# A nanobody against a Planctomycetota DUF5615 protein

The starting design was a nanobody set against a helix and the arginine-rich C-terminal region of a DUF5615 domain-containing protein from Planctomycetota. All structures and binding effects here were computed, not measured, and may be mistaken.

Target: MRFIVDQPVSRKIARILRDAGHDAVHAAELGLATAADEGILDHASRDDRIIITQDADFGTLLAFSNRQYPSVILFRMTNGDPLVQGEILMSILDTVRPSLDAGAIVVIGDRMVRLRRLPIRKPRK

Starting nanobody, numbered sequentially: EVQLVESGGGLVQPGGSLRLSCAASGGTLRNAEIGWFRQAPGKEREFVAAIDQAEGATAYADSVKGRFTISADNSKNTAYLQMNSLKPEDTAVYYCAKLNSDDDFDWGQGTLVTVSS

Predicted complex (target, then binder):
């Protein structure tokens, strides 16, 4: 799978994914550390990357902008330890992979993993 | 089903400001996901701004970032769009929307904003 790890998320998450055989980059490695949210979304979509972030604003933007891609994995855990985050991510990745491939927001919380399919149903004109 | 009523539209000069209101009835906006969209004549409806009150998250279209601010007041069951530094390209009918439990939108009827000299 192909990932981009957003600046606030530890570079260790990208390393954990690469060690598991995935194509993962950190936003700082691409010079995107200061890019606007839509610019990051557009880049990830063009380069077929799943965004890994702690910023709930990405989820809100995708839900309301009627986009199917990119898929987003959102960390919403009180424990910010990248080793804990990485362990949980790796434990669920095979389970959520079909949804991430089809377009989804996957939220990793303290008690559960939540999933929202993209795009949200488009309104009639 | 929640009912949404937009207000606050009107005619304003370029560089001016307006605040749109979206009052809800028949349901609460507390912890809701609420957004603003706009539709200019002959164009498709486009996203403007959204707030997810449960997550404490906001999102803005690039074209309005830094000029528009979405907010909500749960005591009044109302969402707001503060529009500053208005431009002629902001002219549109503005719609409030709430994401409902069926992953679909409940829409208001719209309020017209015209930015012109």
């Amino acid at each position: 799978m192909r990932f981009i790890v957003d600046q606030p998320v530890s570079r260790k998450i990208a390393r954990i994914l690469r060690d598991a055989g995935h194509d993962a980059v950190h936003a700082a490695e691409l010079g995107l550390a200061t890019a606007a949210d839509e610019g990051i979304l557009d880049h990830a979509s063009r380069d077929d990357r799943i965004i890994i972030t702690q910023d709930a604003d990405f989820g809100t933007l995708l839900a309301f902008s009627n986009r199917q891609y990119p898929s987003v994995i959102l960390f919403r855990m009180t424990n910010g330890d990248p080793l804990v985050q990485g362990e949980i991510l790796m434990s669920i990745l095979d389970t959520v992979r079909p949804s991430l491939d089809a377009g989804a927001i996957v939220v990793i919380g303290d008690r559960m993993v939540r999933l929202r399919r993209l795009p949200i149903r488009k309104p009639r004109k | 089903e929640v009912q949404l009523v937009e207000s606050g539209g009107g005619l304003v000069q370029p560089g001016g400001s307006l605040r749109l209101s979206c009052a809800a009835s028949g349901g609460t906006l507390r912890n809701a996901e609420i957004g603003w969209f706009r539709q200019a004549p002959g164009k498709e409806r486009e996203f403007v701004a959204a707030i997810d009150q449960a997550e404490g998250a906001t999102a803005y279209a690039d074209s309005v970032k830094g000029r528009f601010t979405i907010s909500a007041d749960n005591s009044k069951n109302t969402a707001y769009l503060q529009m500053n530094s208005l431009k002629p390209e902001d002219t549109a009918v503005y719609y409030c929307a709430k994401l409902n439990s069926d992953d679909d939108f409940d829409w208001g009827q719209g309020t017209l904003v015209t930015v012109s000299s």

Binder residues E33, F37, F47, A50 and F105 surrounded the target's helical F64. CDR2 residues 57 to 59 lay along the same helix. Binder E33 formed a salt bridge with target R116, and binder E55 with target R76 and R114.

Each mutant was compared with the parent sequence, meaning the best design up to that point. All substitutions were in the binder.

## The target helix and its flanks

E33M in CDR1 produced looser predicted binding than the parent sequence. Methionine kept the contact with target F64 and added T60, but gave up the R116 salt bridge, which the extra packing apparently did not repay.

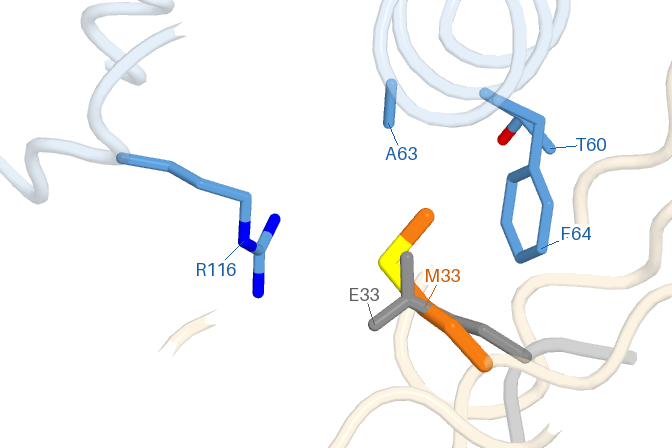
E33M near target T60, A63, F64 and R116, with the old side chain gray, the new one orange and target residues blue. The close-ups each come from a single predicted structure, whose polar contacts are dashed; the text counts only contacts that most of the models share.

T58D/D104E scored better in the prediction and became the parent sequence. In CDR2, D58 kept the backbone hydrogen bond to target D57, although it brought like charges together. In CDR3, the longer E104 packed against target R121, which aspartate had only grazed. Binder L99 and D103 also reached target F64 and R116, respectively. The gain may have come from the CDR3 side, but neither substitution was tested alone.

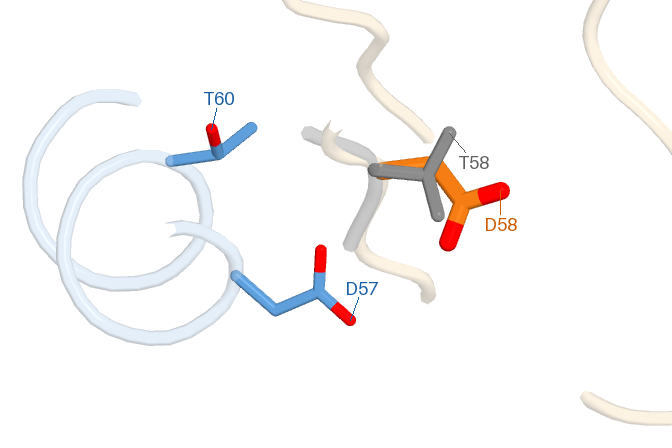
T58D beside target D57 and T60.

Following A59V, the binder was predicted to bind about as strongly as before, and the parent sequence stayed. Valine added target D57 to alanine's contacts with T60 and L61. Peripheral losses, such as binder F47 against target S65, may have offset this.

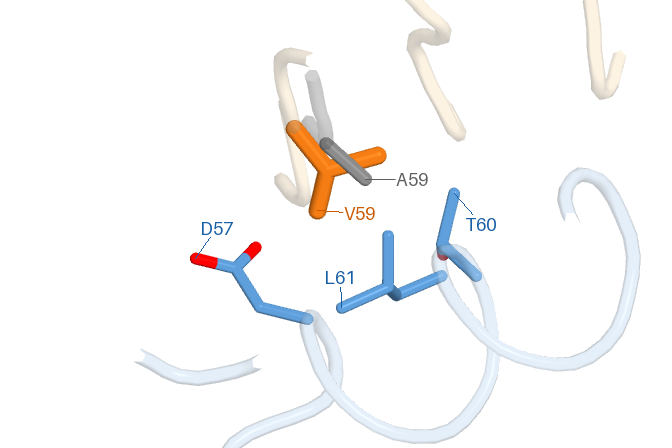
A59V against target D57, T60 and L61.

Modelled binding after A57G/A59V was weaker. Valine packed as in the previous mutant, while glycine lost alanine's packing on target A56 and D57. Since A59V alone had been neutral, removing that methyl group probably accounted for the cost in this background.

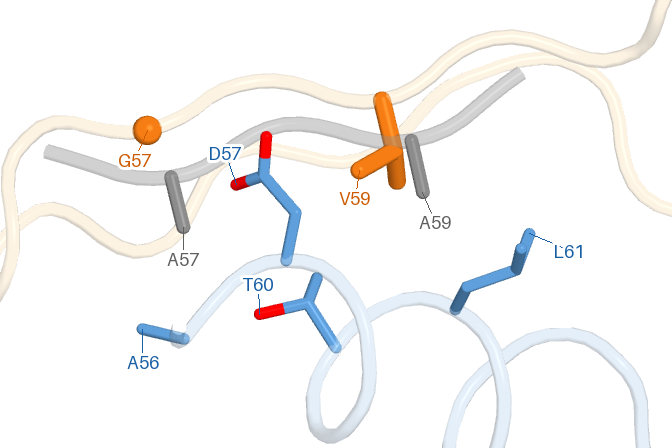
A57G/A59V along target A56, D57, T60 and L61.

Next to the parent sequence, E33M/D102N was expected to bind worse. M33 again traded the target R116 salt bridge for T60 packing, and binder L99 left target F64. Position 102 in CDR3 made no stable contact as either residue.

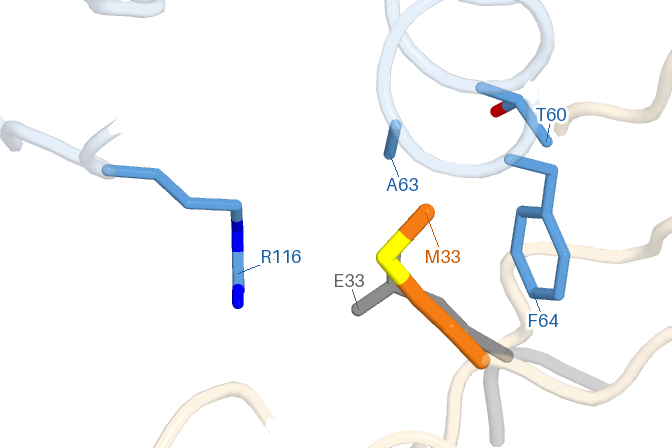
E33M with target T60, A63, F64 and R116.

E33M/A59V gave looser computed binding. M33 touched target A63 and F64 but not R116. V59 added target D57, while binder F47 lost target L61 and S65. Once more, nothing at position 33 replaced the salt bridge.

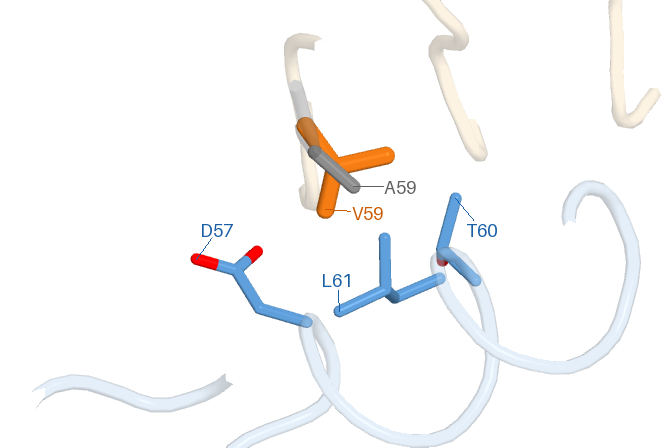
A59V facing target D57, T60 and L61.

## Around target F64 and the C-terminal segment

E33M/L99I came out better in the prediction and was carried forward. M33 now packed on target T60, A63, F64 and R116. In CDR3, leucine had touched only target F64, whereas I99 also reached R116 and I120. Binder D103 gained a salt bridge and a hydrogen bond with target R117, and binder D102 a backbone hydrogen bond with target R121. The β-branched isoleucine may have reseated CDR3 enough to make up for the lost E33 charge, though L99I was never tried alone.

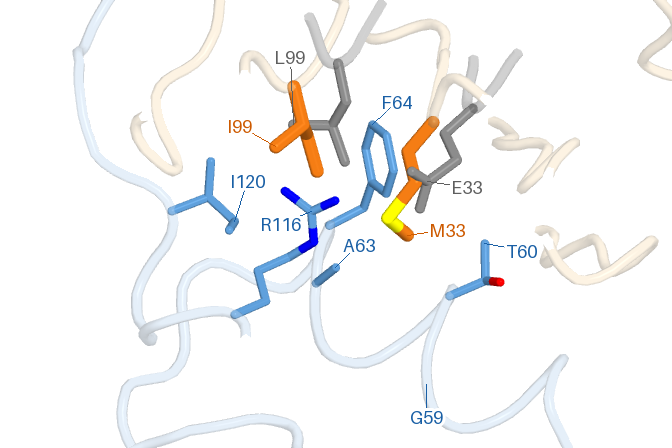
E33M/L99I among target G59, T60, A63, F64, R116 and I120.

Following G35S/D52L, the binder was predicted to bind far more weakly, and no reliable pose emerged. G35 in CDR1 had only brushed target F64, and D52 in CDR2 target T60. Such light contacts did not explain the loss, although serine may have crowded the space around F64.

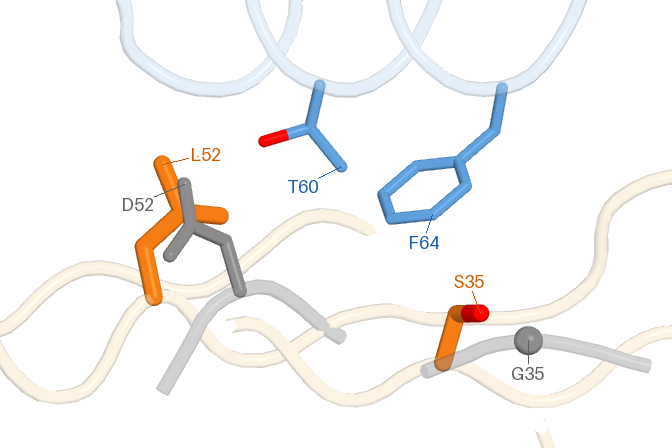
G35S/D52L near target T60 and F64.

Predicted binding after D103Y/F105V was much weaker, again without a dependable pose. D103 had formed salt bridges with target R116 and R117, and F105 had packed on target F64 and I120. Both had made backbone hydrogen bonds with target R121. Tyrosine lacked the charge and valine the aromatic reach, so either could have been responsible.

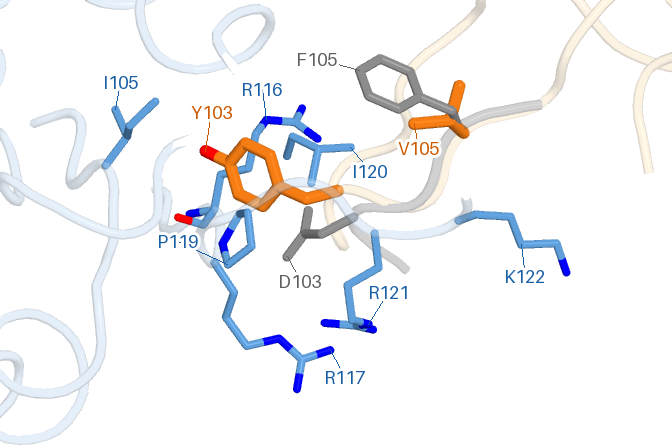
D103Y/F105V laid onto the earlier pose, with target R116, R117, I120 and R121.

## CDR2 and CDR3 on either side of target F64

Next to the parent sequence, which now held M33 and I99, the A59V mutant was predicted to bind better, and it was kept. Valine exchanged target L61 for D57 and retained T60. Binder A57 and D58 drew away from target D57, losing packing and a hydrogen bond but also a like-charge pairing. These contacts did not clearly explain why a previously neutral substitution now helped.

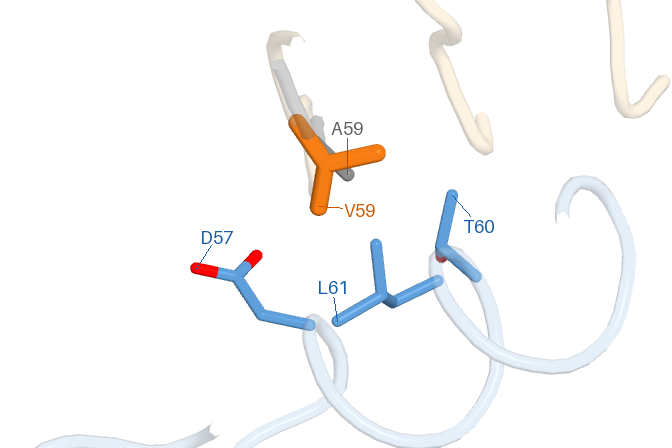
A59V with target D57, T60 and L61.

V59A/D103G produced far looser predicted binding. Alanine restored the earlier helix contacts. Glycine kept the backbone hydrogen bond with target R121 but lost the packing and salt bridges with R116 and R117. The drop exceeded what valine had gained, suggesting that the D103 side chain mattered.

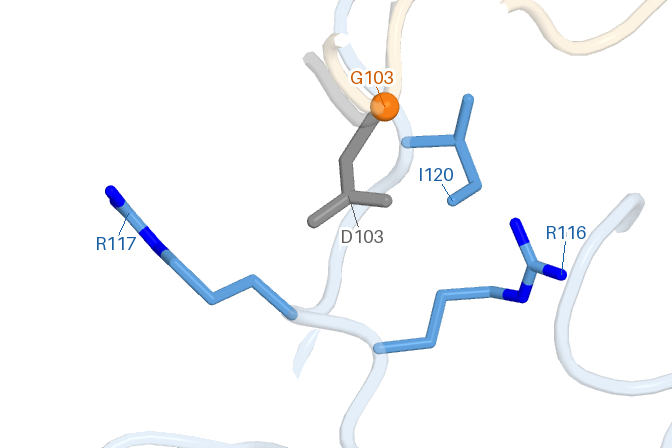
D103G beside target R116, R117 and I120.

M33F/G35N scored far worse in the prediction and could not be placed with confidence. The flexible M33 had fitted among target T60, F64 and R116, with G35 just touching F64. A rigid ring and an added amide may have overfilled this space.

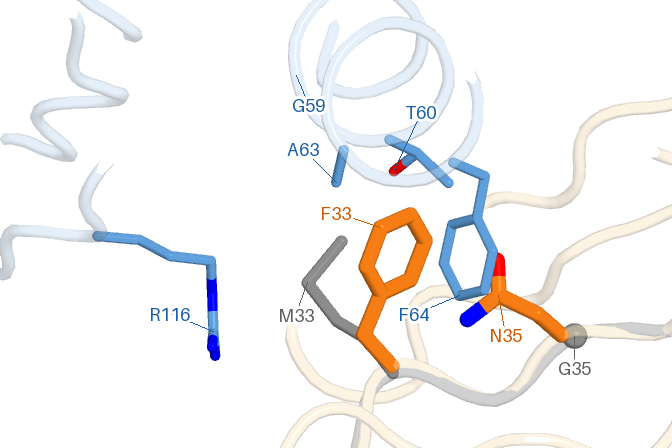
M33F/G35N laid onto the earlier pose, near target T60, A63, F64 and R116.

Following A50F/F105I, the binder was expected to bind much more weakly, and its pose was uncertain. A50 in CDR2 and F105 in CDR3 had both packed on target F64. Added bulk at 50, the missing ring at 105, or both could have spoiled that fit.

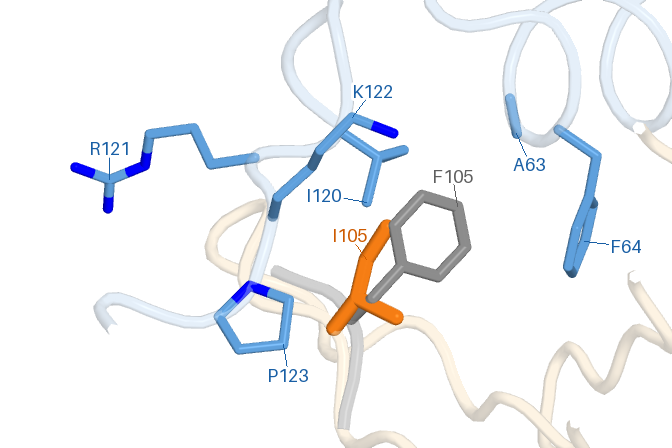
F105I laid onto the earlier pose, with target F64, I120, R121 and P123.

## The target's arginines and the CDR2 edge

Computed binding after D103G/E104S was far weaker, with no trustworthy pose. The pair removed the carboxylates that had bridged target R116, R117 and R121, probably leaving this basic patch poorly matched.

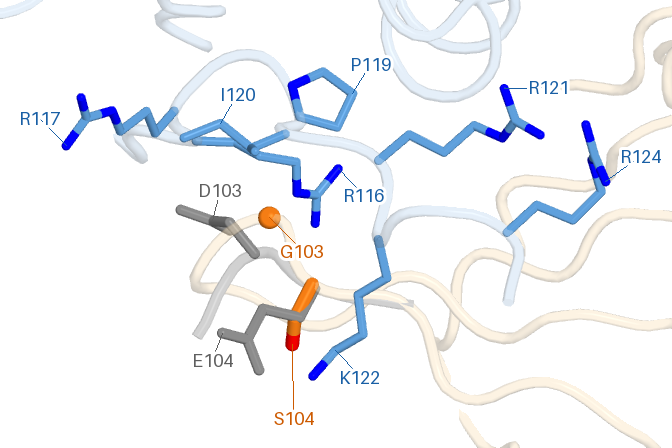
D103G/E104S near target R116, R117, I120 and R121.

Next to the parent sequence, A57G/D102N was predicted to bind better, and it took over. G57 only skimmed the helix where alanine had packed on target A56. N102 kept the backbone hydrogen bond to target R117 and added one to R121. Binder E55 gained packing on target L74, and binder D58 regained its hydrogen bond to target D57. Both substitutions had appeared in weaker mutants earlier, so their value seemed to depend on context, and neither could be credited alone.

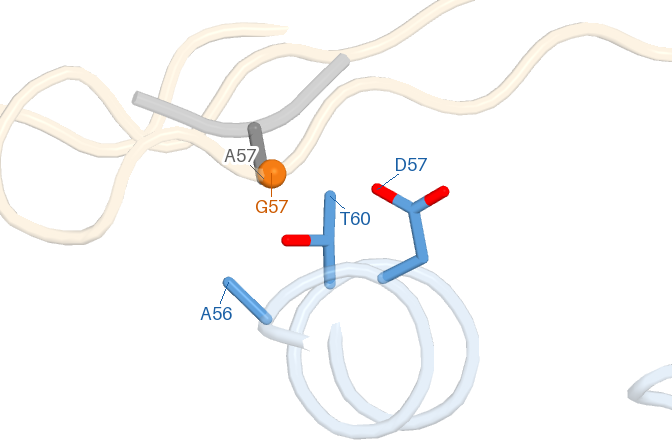
A57G beside target A56, D57 and T60.

D52R/D103L gave far looser modelled binding and no convincing pose. Leucine could not reproduce D103's salt bridges with target R116 and R117. Arginine put a long, positive side chain where D52 had only grazed target T60, which may have added to the loss.

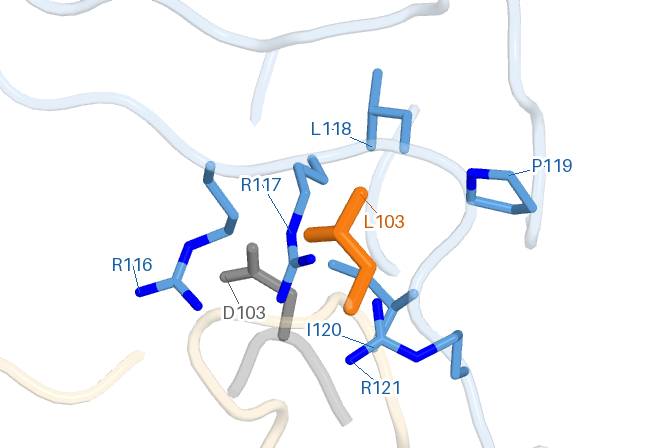
D103L laid onto the earlier pose, with target R116, R117, I120 and R121.

## The resulting interface

The best design carried E33M/A57G/T58D/A59V/L99I/D102N/D104E. Its predicted binding was far better than that of the start, and its interface was modelled with confidence.

Final sequence: EVQLVESGGGLVQPGGSLRLSCAASGGTLRNAMIGWFRQAPGKEREFVAAIDQAEGGDVYADSVKGRFTISADNSKNTAYLQMNSLKPEDTAVYYCAKINSNDEFDWGQGTLVTVSS

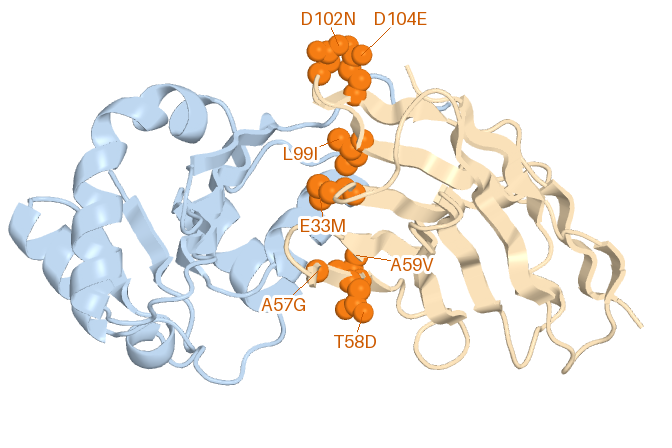
The final complex, with the target pale blue, the binder pale orange and the substituted side chains as orange spheres.

The predictions favored a close hydrophobic enclosure of target F64 by binder M33, F37, F47, A50, I99 and F105. Methionine at 33 did well only alongside isoleucine at 99. Along the target helix, they favored valine at binder position 59 and accepted glycine at 57 in the later background.

Against the basic surface, they favored acidic side chains: binder E55 for target R76 and R114, D103 for R116 and R117, and E104 for R121 and K122. Backbone hydrogen bonds from binder N100, N102, D103 and F105 further held CDR3 along the target's C-terminal segment.

They disfavored removing the charge at binder position 103, replacing the ring at 105, or enlarging positions 35, 50 and 52, although each of these changes was seen only together with a second substitution.